Reshaping a minibinder against a bacterial nitrogen fixation protein

A methionine, set between a proline and an arginine on a loop, marks this site on the target, a bacterial nitrogen fixation protein. Leucines, valines and several charged residues surround it. The binder is a helical protein of 67 residues. All structures and outcomes here are computed rather than measured, with a model's score for the interface judging each design.

Target sequence: MPERDMKSMCPSAQPEMTGSRVLGVVEGEAGARVRYLSKPLPVDGKVLNLVTPMRPTEVLRIAADCATTACTNFDGTHCTLVQRITRLLPPVVSTLPACHLRPTCRWWHQEKAEACMRCPQIVTTTVAPASVQREVAEPPHL

Starting binder: QTLEEMILRAMRRRFARSSERDMRRFVRRNPPTPESERALLRLFRRLSPRAYRLLRRAFDEYRRARQ

Modelled complex:
């Protein structure tokens, strides 16, 4: 695959981003875990209405096109968010989760299994670029 | 299983044993208006009586902190 296509998707995105789809639902008590869907589902009004007035990323993991230079986590070459995730967070699974996004996922292509073993614990609302700096200093009580 | 059922089940699991600290952080991420507070409390009552009480307490604490 062309290198661009292999890194085209972000697995921790916002519903309004280009190419958005529901990757999974966030479940689990203090140690939140994503349950990945077997097939992508579009982010549409019906989906958004199910979670209103809560921010969708409180309970949905959303994938979308990697915004690259438009994303504050992108340093020109790498997603620095996934670098911080692999450095700062513990693994939460012992085998790769089934994931339909993986062939085009930037996190997989940059950090491989280390990203995927940590990905299920991510709640996008708590790691979003503007708020992530405050939330990352207090690791989730996952 | 519908997506709605998956979401509600996931929410029940997510908030079943939330701490007061977790709920305070949730409220800071979702600051209430009168309308949104009512809607969230209705939603959380569908999850569990405990989740409802914790959310209500967190909203009350949030308002007191703004006095």
């Amino acid at each position: 695959m062309p290198e661009r296509d292999m890194k085209s998707m972000c697995p921790s995105a916002q519903p309004e981003m280009t190419g958005s789809r529901v990757l999974g639902v966030v479940e689990g008590e203090a140690g939140a875990r994503v349950r990945y869907l077997s097939k992508p589902l579009p982010v549409d009004g019906k989906v958004l209405n199910l979670v209103t007035p809560m921010r969708p990323t409180e309970v949905l993991r959303i994938a979308a096109d990697c915004a690259t230079t438009a994303c504050t986590n992108f340093d020109g070459t790498h997603c620095t968010l996934v670098q911080r995730i692999t450095r700062l967070l513990p693994p939460v699974v012992s085998t790769l989760p089934a994931c339909h996004l993986r062939p085009t996922c930037r996190w997989w292509h940059q950090e491989k299994a280390e990203a995927c073993m940590r990905c299920p614990q991510i709640v996008t609302t708590t790691v979003a670029p503007a708020s992530v700096q405050r939330e990352v200093a207090e690791p989730p009580h996952l | 299983q519908t997506l709605e059922e998956m979401i509600l089940r996931a929410m029940r699991r997510r908030f079943a044993r939330s701490s007061e600290r977790d709920m305070r952080r949730f409220v800071r991420r979702n600051p209430p208006t009168p309308e949104s507070e009512r809607a969230l409390l209705r939603l959380f009552r569908r999850l569990s009586p405990r989740a409802y009480r914790l959310l209500r307490r967190a909203f009350d604490e949030y308002r007191r902190a703004r006095q």

Each design makes replacements in the parent sequence, meaning the best binder so far.

Q: What does p.Met11Asn do in the binder's first helix?

A: It is far inferior by the score. Met11 rests against target Met54 and Val59, and with asparagine the binder cannot be placed reliably. A short polar amide probably suits these greasy neighbours poorly.

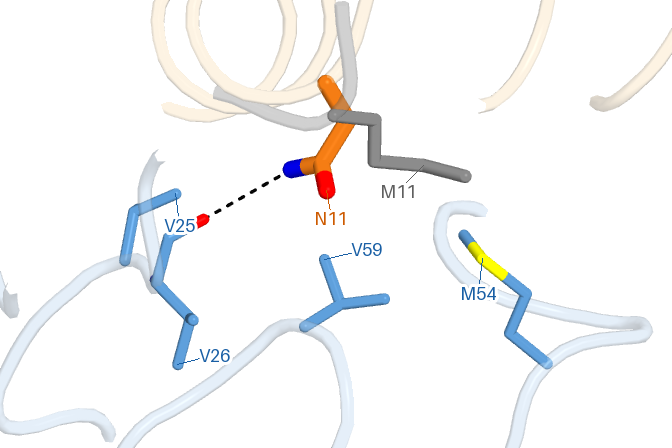
Close-up of p.Met11Asn, with the old side chain gray, the new one orange, and target Val25, Val26, Met54 and Val59 blue. These views use one predicted model apiece and draw its polar contacts as dashes; the text counts only contacts that most of the models share.

Q: How does p.Arg17Leu, farther along that helix, compare?

A: The score is about level, so the parent sequence stays. Arginine's salt bridge to target Glu29 gives way to a glancing touch, and binder Leu3 loses target Leu50. That bridge appears dispensable.

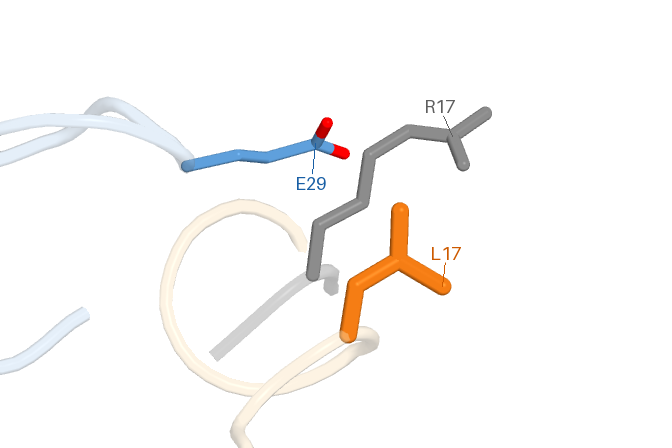
Replacement p.Arg17Leu beside target Glu29.

Q: What about p.Gln1Val/p.Arg13Lys?

A: This design also roughly ties and is not kept. Position 1 has no steady target contact either way. Lys13 preserves the salt bridge to target Glu27 and avoids arginine's close approach to the positive target Arg35, without evident benefit.

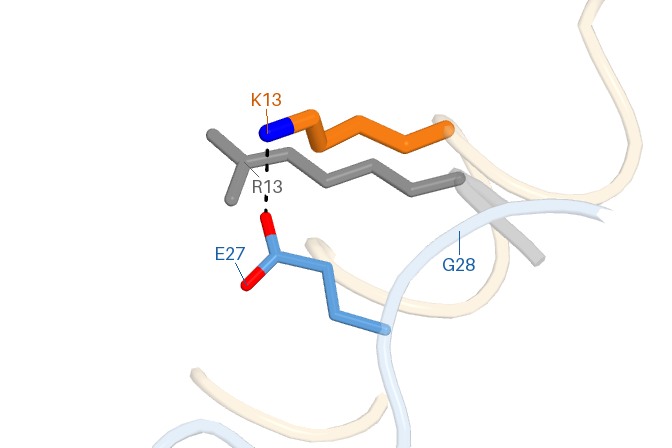
Replacement p.Arg13Lys with target Glu27 and Gly28.

Q: How does p.Ile7Val/p.Ser18Leu fare?

A: By the score, it is inferior. Ile7, in the first helix, lies against target Leu50 and Leu60, while loop residue Ser18 has no regular partner. The new placement is uncertain. Valine may underfill the hydrophobic patch, though the two effects cannot be separated.

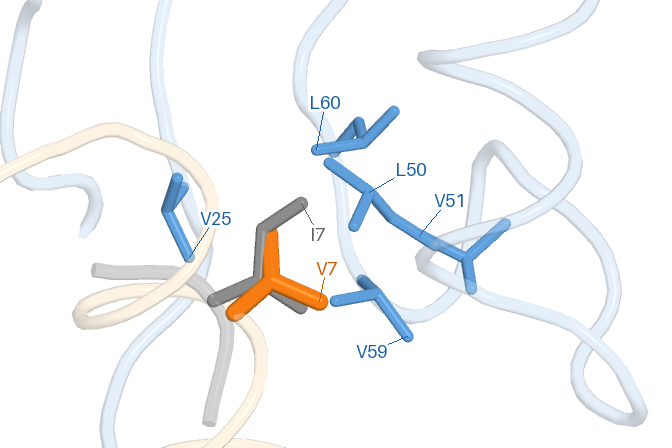
Replacement p.Ile7Val among target Val25, Leu50, Val51, Val59 and Leu60.

Q: What follows from p.Ile7Gly/p.Asn30Tyr?

A: The design is far inferior, with no dependable binding geometry. Glycine removes Ile7's hydrophobic side chain and tends to loosen helices. Tyrosine replaces a loop asparagine that hydrogen bonds to target Glu58 and the backbone of target Arg55. Either change could be responsible.

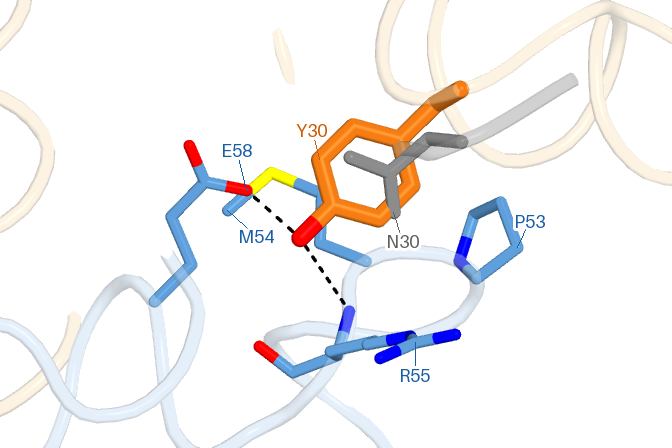
Replacement p.Asn30Tyr near target Pro53, Met54, Arg55 and Glu58.

Q: And p.Arg21Lys/p.Ser36Leu, in the second and third helices?

A: This pair is superior by the score and enters the parent sequence. Position 21 has no steady target contact, and Leu36 only grazes target Pro53, which serine lay against. Elsewhere, binder Phe15 gains target Met54 and binder Leu43 gains both Pro53 and Met54, while binder Asn30 loses its backbone bond to target Arg55. Better hydrophobic coverage of the loop may explain the gain, but neither replacement can be credited alone.

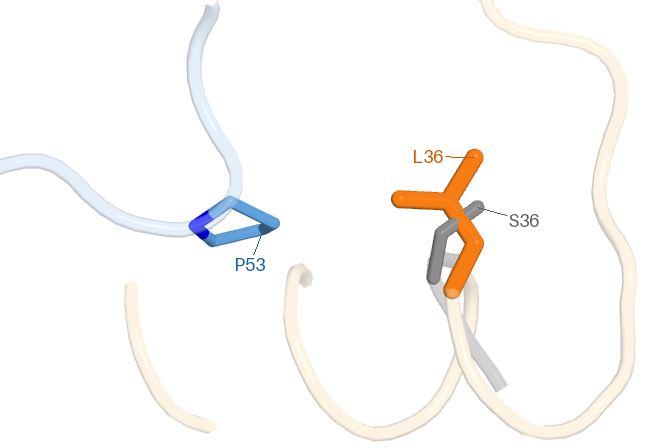
Replacement p.Ser36Leu beside target Pro53.

Q: What happens with p.Met11Asn/p.Phe26Leu?

A: The result is far inferior. In the parent sequence, Met11 contacts target Val59 and second-helix Phe26 contacts target Met54, whereas the variant has no trustworthy placement. Asn11 was already costly alone, so this says little about Leu26.

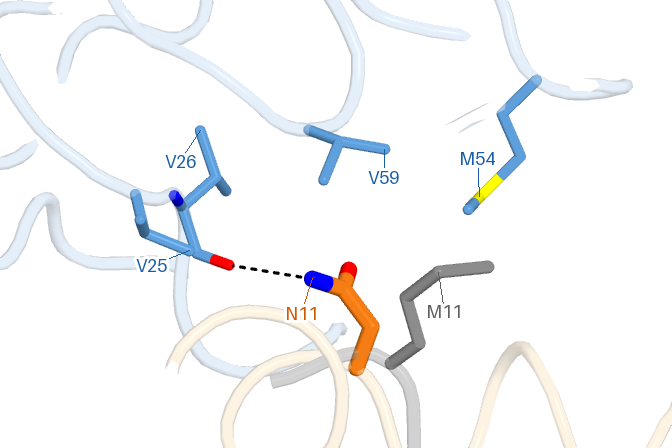
Replacement p.Met11Asn with target Val25, Val26, Met54 and Val59.

Q: Where does p.Arg29Gln/p.Ala39Met stand?

A: It is far inferior by the score. Second-helix Arg29 makes a backbone hydrogen bond with target Arg55 and touches target Val127, while third-helix Ala39 sits against target Pro53. Losing arginine's reach or crowding the proline could matter, but the new arrangement is too uncertain to tell.

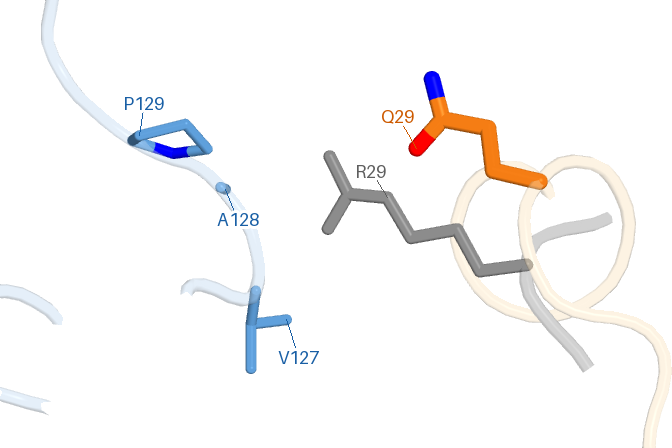
Replacement p.Arg29Gln, overlaid on the earlier design's pose, with target Val127, Ala128 and Pro129.

Q: What does p.Arg9Ala do in the first helix?

A: It proves inferior. Arg9 lies near the like charge of target Arg35, and alanine makes no steady target contact. Removing a repulsion might be expected to help, so the contacts do not explain this result.

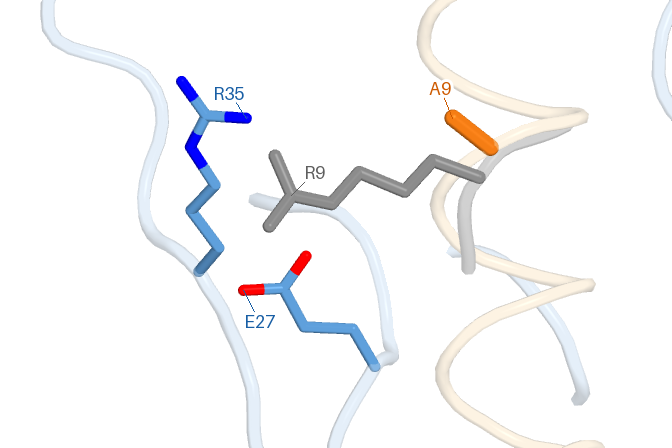
Replacement p.Arg9Ala near target Glu27 and Arg35.

Q: How does p.Phe26Tyr/p.Leu40Lys compare?

A: The score rates it superior, and both replacements carry forward. Position 26 trades contact with target Met54 for a hydrogen bond to target Glu58. In the third helix, position 40 leaves target Pro53 to lie against Met54 and form a salt bridge with Glu58. Lysine's long hydrocarbon stem and charged tip plausibly suit that pairing, though its share is unknown. Binder Phe44 also gains Met54, while binder Ile7 loses target Val51 and binder Arg29 loses its backbone bond to target Arg55.

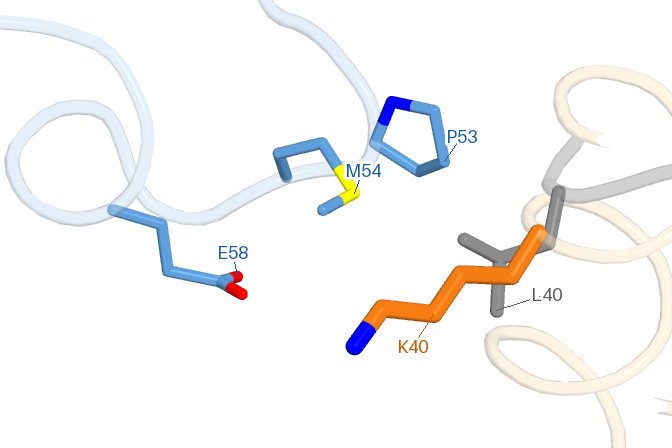
Replacement p.Leu40Lys with target Pro53, Met54 and Glu58.

Q: What about p.Met6Arg/p.Ala39Gln?

A: This design is far inferior. First-helix Met6 covers target Val25 and Leu37. Arginine instead pairs with target Glu27 and hydrogen bonds to the backbone of target Arg35, close to that residue's positive charge. Gln39 loses alanine's contact with target Pro53, and the binder shifts. The new polar contacts seemingly fail to repay the lost nonpolar ones.

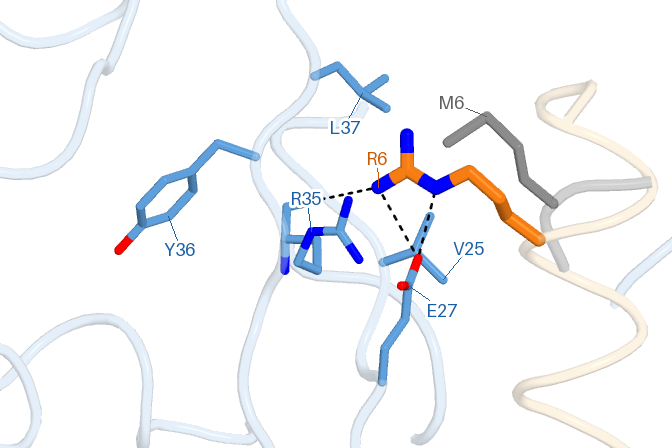
Replacement p.Met6Arg among target Val25, Glu27, Arg35, Tyr36 and Leu37.

Q: What happens with p.Tyr26Leu?

A: It is superior by the score and becomes the parent sequence. Leucine gives up the hydrogen bond to target Glu58 and nestles against target Pro53 and Met54. The binder shifts: its Gln1 hydrogen bonds to target Arg35, and its Leu3 exchanges target Leu50 for Val22 and Leu37. Binder Met11 loses target Val59, and binder Arg14 loses its bond to the Glu58 backbone. The gain may reflect both local hydrophobic fit and this resettling. It also suggests that Asn11 drove the earlier loss involving Leu26, although the background differed.

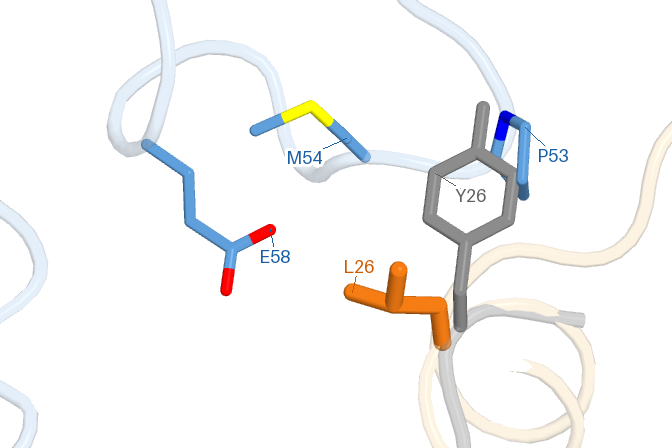
Replacement p.Tyr26Leu, with the earlier binder overlaid on the variant's pose, beside target Pro53, Met54 and Glu58.

Q: How does p.Ala10Ser/p.Met11Asn fare?

A: It comes out far inferior and cannot be positioned with confidence. Ala10 only brushes target Val25, Val26 and Val59, while Met11 now lies against target Leu50, Val51 and Met54. Every design carrying Asn11 falls steeply, which points to the lost methionine without clearing serine.

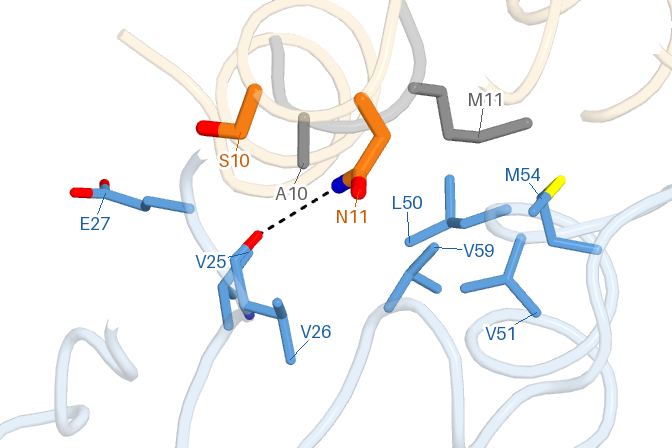
Replacements p.Ala10Ser/p.Met11Asn with target residues including Val25, Leu50, Val51, Met54 and Val59.

Q: And p.Glu4His/p.Arg29Lys?

A: By the score, this pair is inferior. First-helix His4 keeps glutamate's contact with target Leu50. Lys29 no longer rests on target Arg55 yet stays near its charge, and binder Leu26 loses target Met54. Keeping a repulsion while losing packing may be the cost, though histidine could contribute.

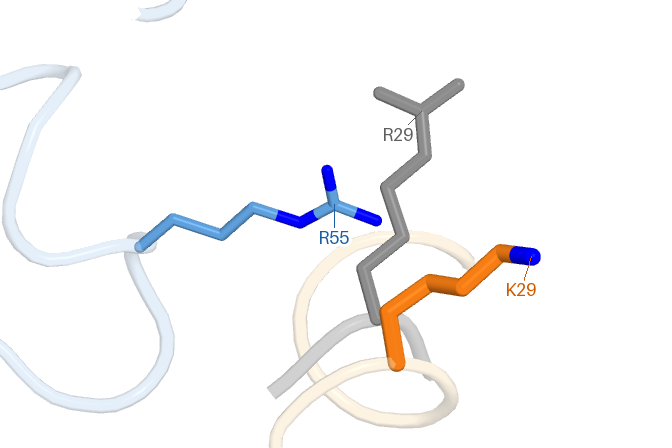
Replacement p.Arg29Lys beside target Arg55.

Q: What does p.Phe59Tyr do in the fourth helix?

A: The design is far inferior. Phenylalanine has no steady target contact, and tyrosine merely skims target Pro53. Binder Arg13 and Lys40 even gain contacts with target Glu29 and Thr52, respectively. These changes do not account for the drop; perhaps the added hydroxyl disturbs the binder's own packing.

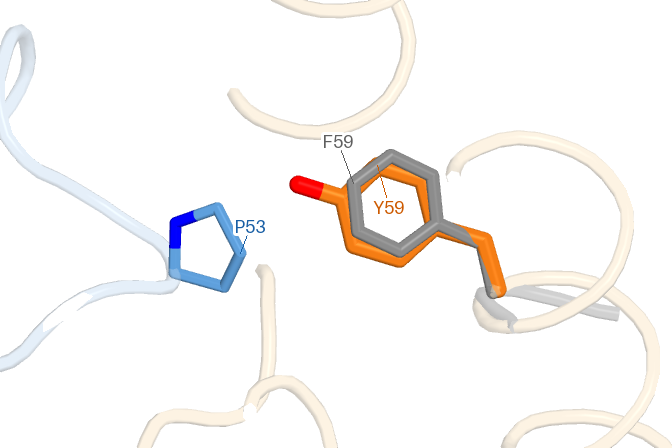
Replacement p.Phe59Tyr near target Pro53.

Q: Where does p.Arg9Ala/p.Lys40Ile stand?

A: It is far inferior by the score, with no reliable placement. In this parent sequence, Arg9 forms a salt bridge with target Glu27, and Lys40 hydrogen bonds to the backbone of target Asn49, Leu50 and Thr52. Neither new side chain can make such bonds, so both losses may count.

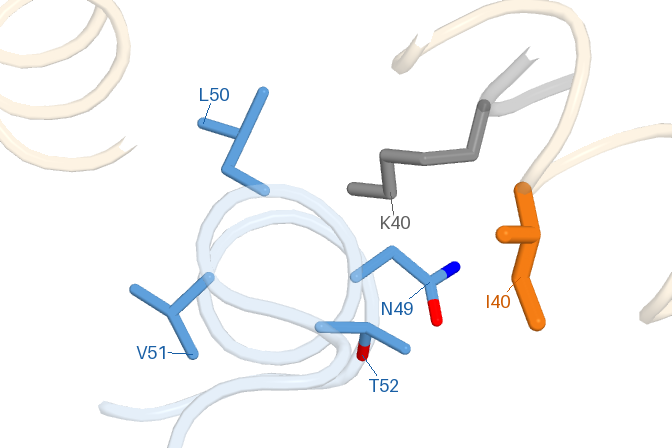
Replacement p.Lys40Ile with target Asn49, Leu50, Val51 and Thr52.

The best design overall carries p.Arg21Lys/p.Phe26Leu/p.Ser36Leu/p.Leu40Lys. It is far superior to the start by the score, and its interface is predicted with confidence.

Final binder: QTLEEMILRAMRRRFARSSEKDMRRLVRRNPPTPELERAKLRLFRRLSPRAYRLLRRAFDEYRRARQ

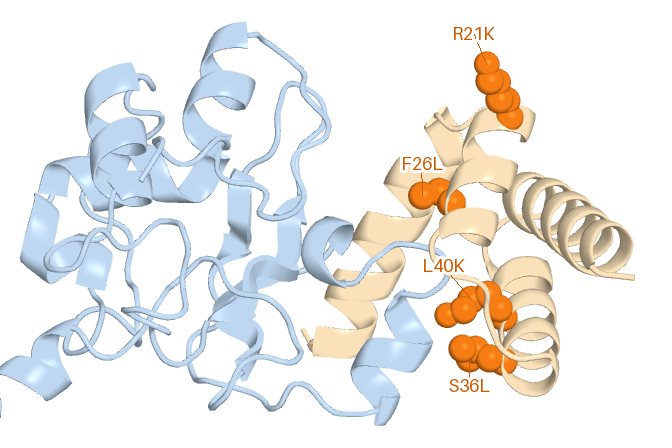
The whole final complex, with the target pale blue, the binder pale orange and side chains that differ from the start as orange spheres.

The predictions favor a binder whose first helix offers a hydrophobic face. Leu3 and Met6 cover the patch around target Leu37, while Ile7 and Met11 meet target Leu50 and Val51, with the clearest evidence for keeping Met11. Target Pro53 and Met54 are best matched by nonpolar side chains such as binder Phe15 and Leu26, with binder Leu36 alongside on target Asn49 and Thr52. Around this core, the predictions favor long positive side chains: binder Arg9 toward target Glu27, binder Arg14 toward target Glu58, and binder Lys40 toward the target backbone. The charge at binder position 17 appears optional.

They disfavor asparagine at binder position 11, alanine at 9 and tyrosine at 59. Paired replacements warn, less decisively, against shrinking Ile7, putting a charge in place of Met6, enlarging Ala39 or replacing Arg29.